The surface this binder covers on its target, a BrnT family toxin from Rhodobacterales, is a stretch of β-sheet bordered by a short helix and several loops. Its strands carry hydrophobic side chains, with charged residues around the rim.

The target sequence is: MRFSWDEAKREAVLAKHGIDFVDILPMFAGRLLVIPSHRDEPRWLAIGMVDGLEYAVVFTRRGDELRLISARRAKRNERRHYHAHEP

The starting design, a 73-residue minibinder, is: MIAFEFAPGRSAEDLEEQAKEELSKKDGGEKAEEVFKKVKKLLKEFEKKKSPVEKFIVAVKIFEEIYEFYKNN

Modelled complex:
């Protein structure tokens, strides 16, 4: 309901990275570090965690929903930045 | 460039402070004031939402306004 994606892209990301968009949705209920991902339109990269693992997810907003564009494991620098931010 | 943090239980005050910090990085004059007025309205929407995901979506709206300010200045 609050999330959408292209099913062909979901299948491609699963094949390439072993990550299913459905399985990383809980990331968005936890702590997030968010940065811009694109110059020409508001796309965002969210760094967050699911089951002890860090993920990087590109998304855009469509009204009151988030559209997932891609997902992968977070890179070392992204994990470092994510964990360096403190309450 | 722009970055923000979000977590369940984050207050509207915390988001407001993050927004002020980002807007202060550029001297935008009247444009910055217009953006902050929009941010204040969105902070009221943020307070009305109950779920963390709904609150996050409003936080994204806030930082989209700041992103557009950055892009144009």
């Amino acid at each position: 309901m609050r999330f959408s994606w292209d099913e062909a892209k979901r299948e491609a990301v699963l094949a390439k990275h072993g990550i299913d968009f459905v399985d990383i949705l809980p990331m968005f209920a936890g702590r997030l570090l968010v940065i811009p991902s694109h110059r020409d339109e508001p796309r965002w990269l969210a760094i967050g965690m699911v089951d002890g693992l860090e993920y990087a997810v590109v998304f855009t907003r469509r009204g009151d929903e988030l559209r997932l564009i891609s997902a992968r494991r977070a890179k070392r620098n992204e994990r470092r930045h994510y964990h360096a931010h403190e309450p | 460039m722009i970055a923000f943090e979000f977590a369940p239980g984050r207050s509207a005050e915390d988001l407001e402070e993050q927004a002020k910090e980002e807007l202060s990085k550029k001297d935008g004059g009247e444009k910055a004031e217009e953006v902050f007025k929009k941010v204040k309205k969105l902070l009221k929407e943020f307070e009305k939402k109950k779920s963390p995901v709904e609150k996050f979506i409003v936080a994204v709206k806030i930082f989209e306004e700041i992103y557009e300010f950055y892009k144009n200045n």

The binder's first strand pairs with the target strand bearing Leu32 and Val34, while its third helix lies across the sheet. All structures here are computed, and effects on binding are inferred from those models rather than measured. Each trial modifies the incumbent, the best design so far.

Trial 1 changes lysine 71 to histidine, late in the binder's third helix, and is predicted to leave the complex about as stable as before. The lysine only grazes target Arg39 and Asp40, and the histidine grazes Arg39, so little seems to be at stake. The starting design remains the incumbent.

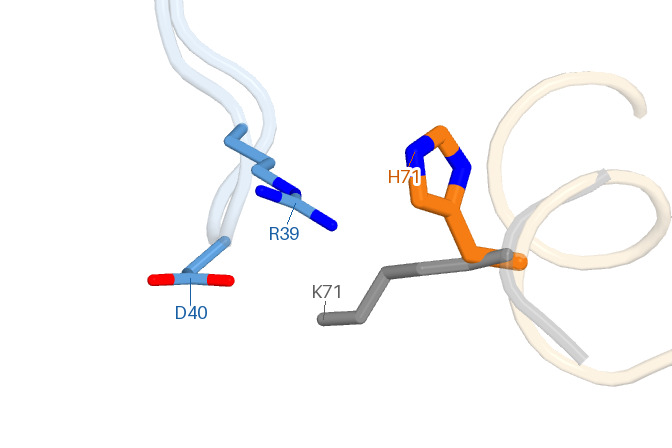
Lysine 71 to histidine beside target Arg39 and Asp40, with the old side chain gray, the new one orange and target residues blue. Dashes in these pictures mark polar contacts in a single prediction; some don't hold up in repeat predictions, and the text doesn't count them.

Trial 2, alanine 3 to proline in the binder's opening loop, makes no appreciable difference to predicted stability. Proline settles against target Ile35, which alanine only brushes, but binder Pro8 loses target Ala29. The gain and loss may cancel, and alanine stays.

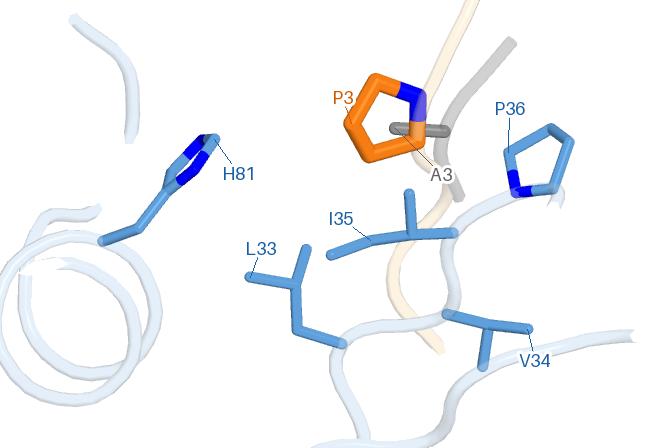
Alanine 3 to proline, near target Val34, Ile35 and Pro36.

Trial 3 takes phenylalanine 56 to tryptophan in the third helix and is predicted to destabilize the complex. Phenylalanine sits among target Phe28, Leu32, Val34, Phe59 and Leu66, a thoroughly hydrophobic patch. Tryptophan loses Phe59, and binder Glu54 loses its salt bridge to target Arg2. The larger ring probably fits less well and disturbs its neighbors, so it is dropped.

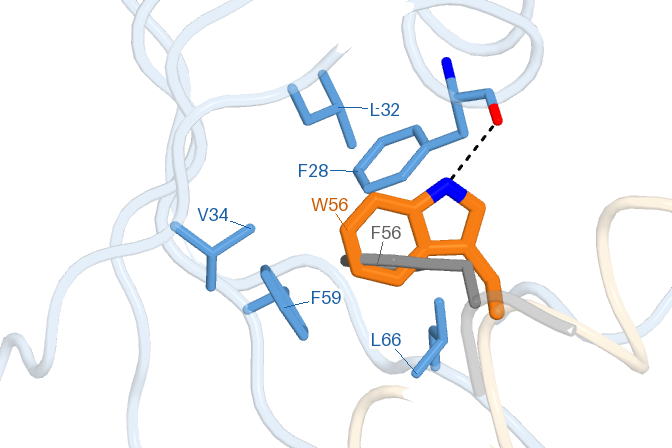
Phenylalanine 56 to tryptophan, among target Phe28, Leu32, Val34, Phe59 and Leu66.

Trial 4 combines isoleucine 2 to threonine, glutamate 5 to aspartate, phenylalanine 6 to tyrosine and phenylalanine 56 to tyrosine. The set is predicted to destabilize the complex greatly. Binder Asp5 forms a salt bridge with target Arg31, and Tyr6 keeps the strand's backbone hydrogen bond to Leu32. However, Thr2 loosens from target Pro36, while Tyr56 loses Val34 and brings a hydroxyl to a greasy patch. No single substitution can be blamed, and none is kept.

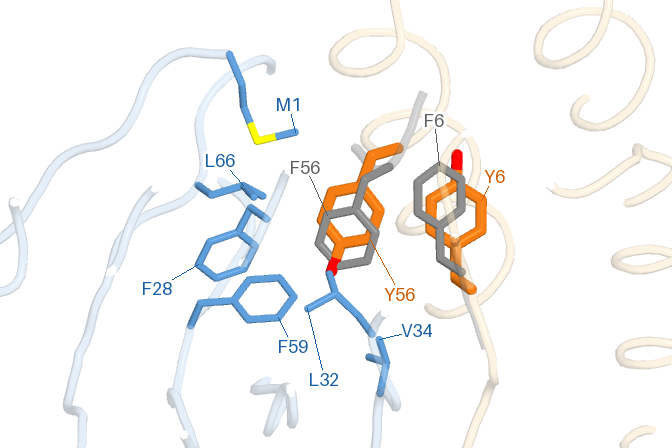
Phenylalanine 56 to tyrosine and phenylalanine 6 to tyrosine, with target Phe28, Leu32, Val34, Phe59 and Leu66.

Trial 5 makes alanine 3 to lysine, phenylalanine 4 to serine, phenylalanine 56 to tryptophan and lysine 71 to arginine, and a large destabilization is predicted. In the binder's strand, Ser4 retains the backbone hydrogen bond to target Val34 but lacks the ring that packed on Val34 and Trp44. Trp56 loses target Leu66, and positions 3 and 71 remain peripheral. Lost hydrophobic packing is a plausible cause, and the incumbent stands.

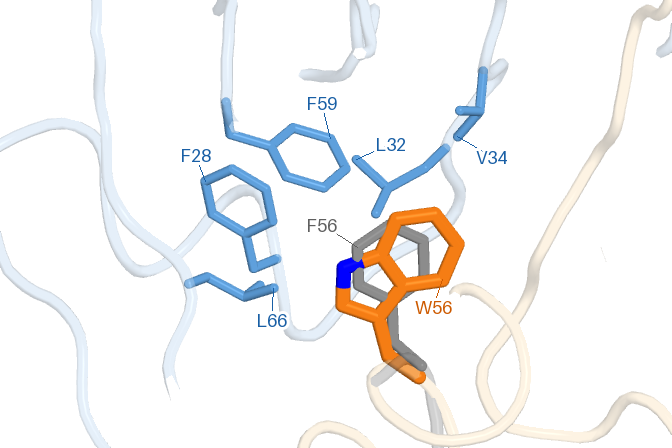
Phenylalanine 56 to tryptophan, with target Phe28, Leu32, Val34, Phe59 and Leu66.

In trial 6, lysine 61 to tyrosine in the third helix is predicted to be neutral. The lysine forms a salt bridge with target Asp64 but also lies near the positive charge of target Arg61. Tyrosine still packs on that arginine and removes both attraction and repulsion, perhaps an even trade. Lysine stays.

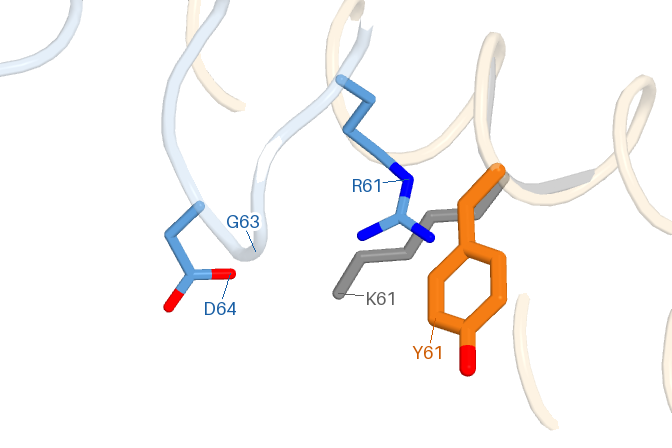
Lysine 61 to tyrosine, beside target Arg61, Gly63 and Asp64.

Trial 7 brings together glutamate 5 to aspartate, alanine 7 to leucine, isoleucine 57 to valine and glutamate 64 to lysine. These are predicted to destabilize the complex severely. The variant cannot be placed reliably on the target, so its contacts are unknown. In the incumbent, binder Ile57 packs on target Arg61, Asp64 and Leu66, and Glu64 forms a salt bridge with Arg61. Shortening one and reversing the other's charge could both hurt, but that is conjecture. The set is discarded.

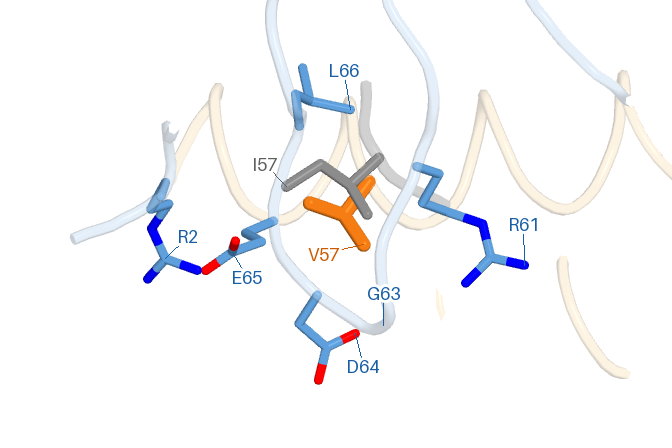
Isoleucine 57 to valine, with the variant laid onto the earlier design's pose, near target Arg61, Asp64 and Leu66.

With glutamate 54 to aspartate, early in the third helix, trial 8 leaves predicted stability essentially unchanged. Either acid packs against target Arg2 and forms a salt bridge, suggesting that length matters little. Glutamate is retained.

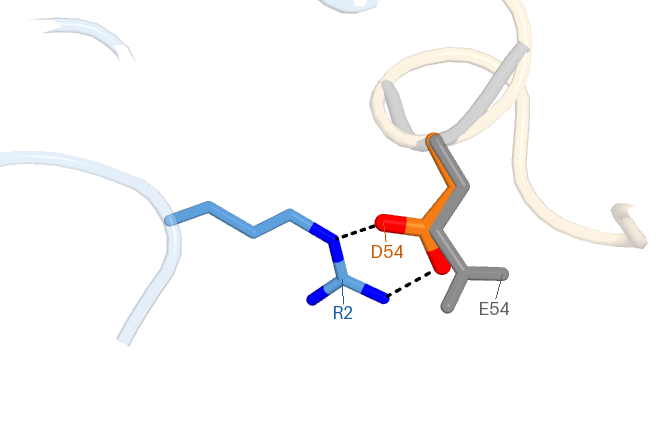
Glutamate 54 to aspartate, facing target Arg2.

Trial 9 changes tyrosine 67 to tryptophan, farther along that helix, and is predicted to stabilize the complex. Tyrosine packs on target Pro36 and Trp44 and hydrogen-bonds to the backbone of Arg39. Tryptophan gives up that bond but keeps the packing and extends it to Asp40, Glu41 and Pro42. The broader ring seems to cover this target loop more fully. This design becomes the incumbent.

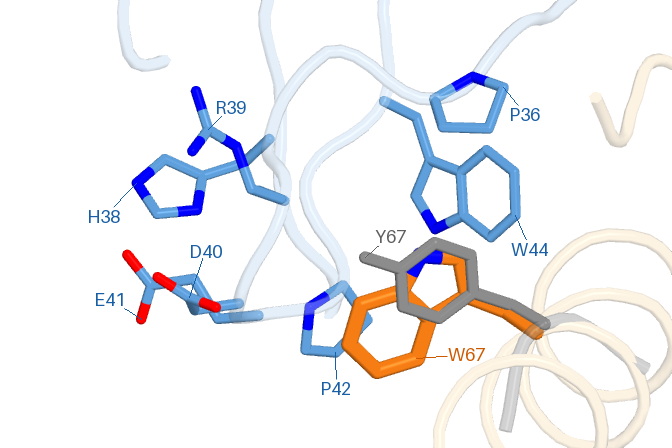
Tyrosine 67 to tryptophan, against target Pro36, Arg39, Asp40, Glu41, Pro42 and Trp44.

Trial 10 introduces isoleucine 2 to methionine, glutamate 5 to isoleucine, phenylalanine 6 to valine and serine 51 to aspartate. Together they are predicted to stabilize the complex. Binder Ile5 trades the salt bridge that glutamate makes with target Arg31 in the incumbent for packing on Arg31, Leu33 and His85. Asp51, in the loop before the third helix, gains a salt bridge to target Arg2, which serine barely reached. Met2 preserves packing on Pro36 and Trp44, and Val6 preserves the backbone bond to Leu32. Isoleucine and valine also suit strands well. The credit cannot be divided, and all four pass into the new incumbent.

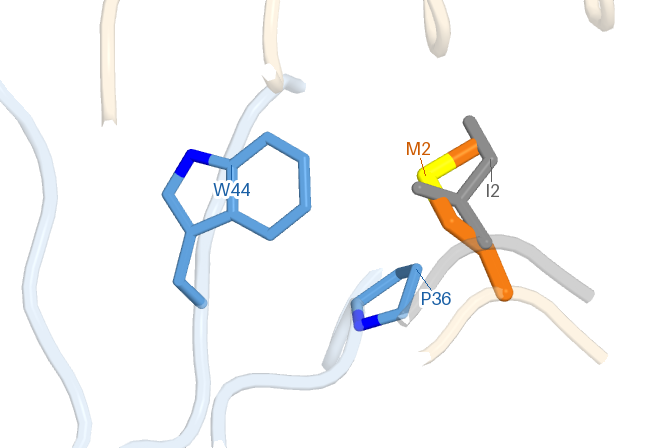
Isoleucine 2 to methionine, beside target Pro36 and Trp44.

Trial 11, phenylalanine 63 to methionine in the third helix, is predicted neither to stabilize nor to destabilize the complex appreciably. Both side chains rest on target Val34 and Trp44, so a flexible hydrophobic chain can apparently stand in for the ring. Phenylalanine stays.

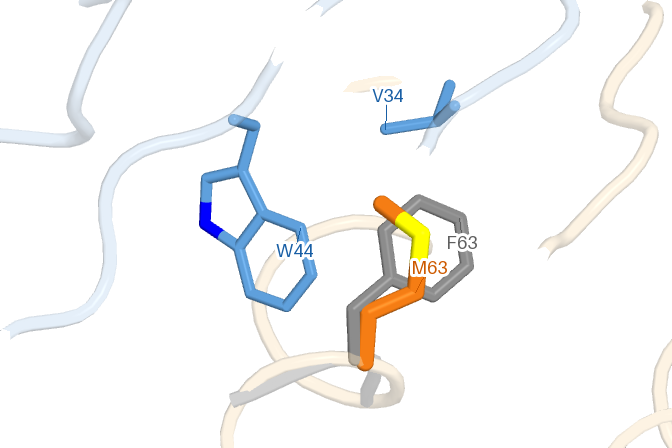
Phenylalanine 63 to methionine, over target Val34 and Trp44.

Trial 12 repeats glutamate 54 to aspartate on the present incumbent, with no real shift in predicted stability. Glutamate now only skims target Arg2, whereas aspartate forms a salt bridge. Binder Asp51 already pairs with that arginine, which may make another acid redundant. The substitution is not kept.

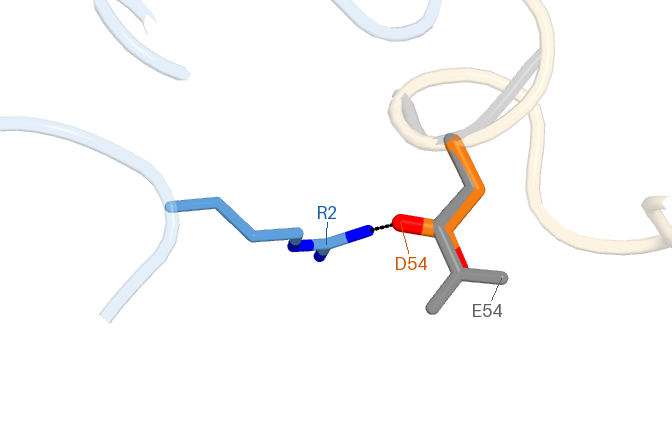
Glutamate 54 to aspartate, next to target Arg2.

Trial 13 joins phenylalanine 4 to aspartate, phenylalanine 56 to tryptophan, phenylalanine 63 to valine and lysine 71 to methionine, and is predicted to destabilize the complex sharply. The strand pairing comes apart, with binder positions 4 and 6 losing their backbone bonds to target Val34 and Leu32. Trp56 loses Phe59 and Leu66, Val63 loses Val34, and Met71 lacks the hydrogen bond that lysine now makes to the backbone of target Asp40. Aspartate is a poor strand former, but the damage is too widespread to assign. The incumbent holds.

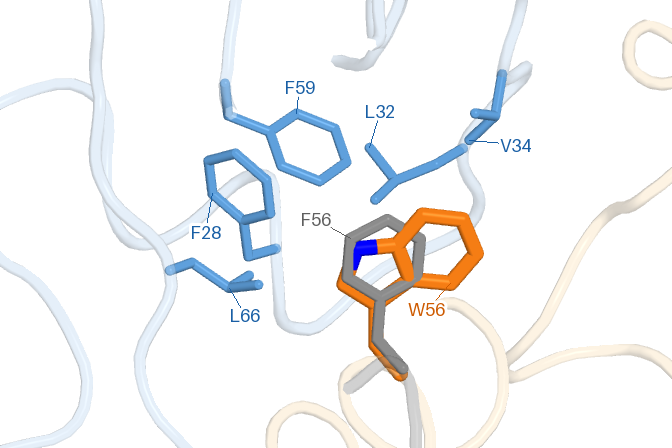
Phenylalanine 56 to tryptophan, shown with target Phe28, Leu32, Val34, Phe59 and Leu66.

Trial 14 makes phenylalanine 56 to tryptophan alone, and strong destabilization is predicted. Tryptophan touches the same target residues as phenylalanine, so its own contacts do not explain the result. Elsewhere, binder Val53 leaves target Phe28 and Ala29, and Glu64 stops packing on Trp44. The extra bulk may keep the helix from seating properly, and phenylalanine stays.

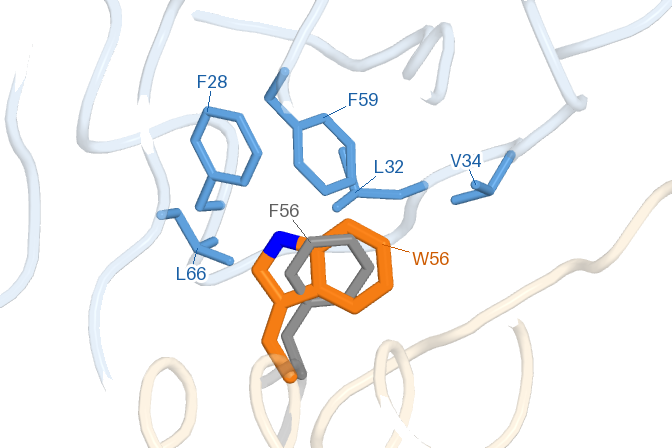
Phenylalanine 56 to tryptophan, surrounded by target Phe28, Leu32, Val34, Phe59 and Leu66.

In trial 15, alanine 3 to glycine, glutamate 54 to glutamine, phenylalanine 56 to tryptophan and isoleucine 57 to glycine are predicted to destabilize the complex markedly. Binder Trp56 loses target Phe28 and Phe59, Gly57 has no side chain to lay on Asp64 and Leu66, and Gln54 makes no lasting contact. Asp51 also parts from target Arg2. Glycine tends to weaken helices, though the tryptophan alone could account for a large loss. Nothing is carried forward.

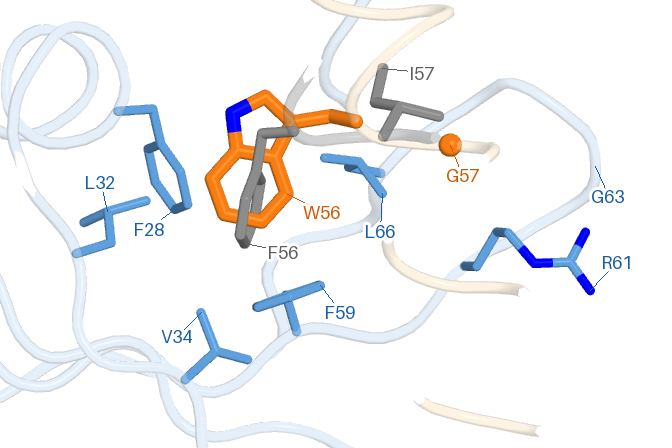
Phenylalanine 56 to tryptophan and isoleucine 57 to glycine, near target Phe28, Leu32, Phe59, Arg61 and Leu66.

Trial 16 applies phenylalanine 4 to valine, isoleucine 5 to leucine, phenylalanine 56 to leucine and glutamate 64 to tyrosine. The prediction is a heavily destabilized complex. Binder Val4 keeps its backbone bond, but Leu5 loses target Leu33, and the smaller Leu56 misses Val34 and Phe59. Tyr64 touches target Pro42 while giving up Trp44 and the salt bridge to Arg61. Any of these losses may contribute, and the incumbent is unchanged.

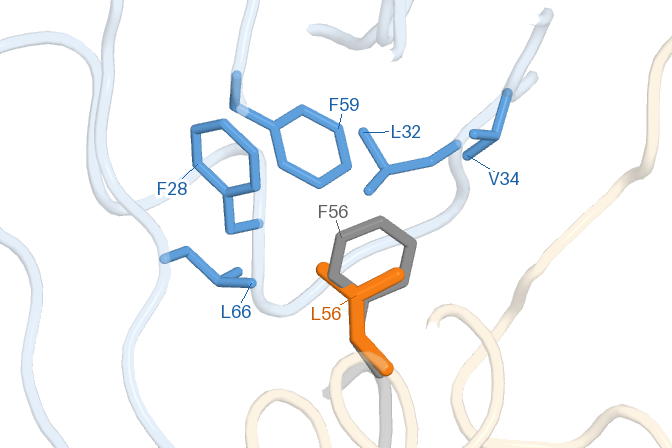
Phenylalanine 56 to leucine, among target Phe28, Leu32, Val34, Phe59 and Leu66.

The best design overall comes from trial 10 and carries Met2, Ile5, Val6, Asp51 and Trp67. Its interface is modelled with confidence, and it is predicted to form a far more stable complex than the starting design.

Its sequence is: MMAFIVAPGRSAEDLEEQAKEELSKKDGGEKAEEVFKKVKKLLKEFEKKKDPVEKFIVAVKIFEEIWEFYKNN

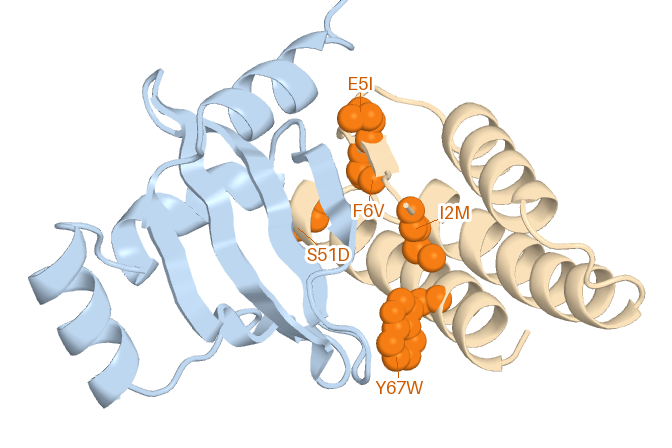
The whole final complex, with the target pale blue, the binder pale orange and side chains that differ from the start as orange spheres.

For this target, the predictions favor a binder strand whose positions 4 and 6 bond to the backbone of target Val34 and Leu32, alongside a helix presenting hydrophobic side chains to the sheet. They favor phenylalanine at binder position 56, in the patch around target Phe28 and Phe59, and tryptophan at 67, against the loop from Pro36 to Pro42. Phenylalanine or methionine serves at 63. On evidence from combined substitutions only, they also favor phenylalanine at 4, isoleucine at 5 and 57, and acids at 51 and 64 facing target Arg2 and Arg61.

Binder positions 3, 54, 61 and 71 tolerate the single substitutions tried. The clearest thing to avoid is tryptophan at 56. Tyrosine or leucine there, small or polar residues at 4, and loss of the acid at 64 also appear only in designs predicted to be much less stable, although their separate effects are unknown.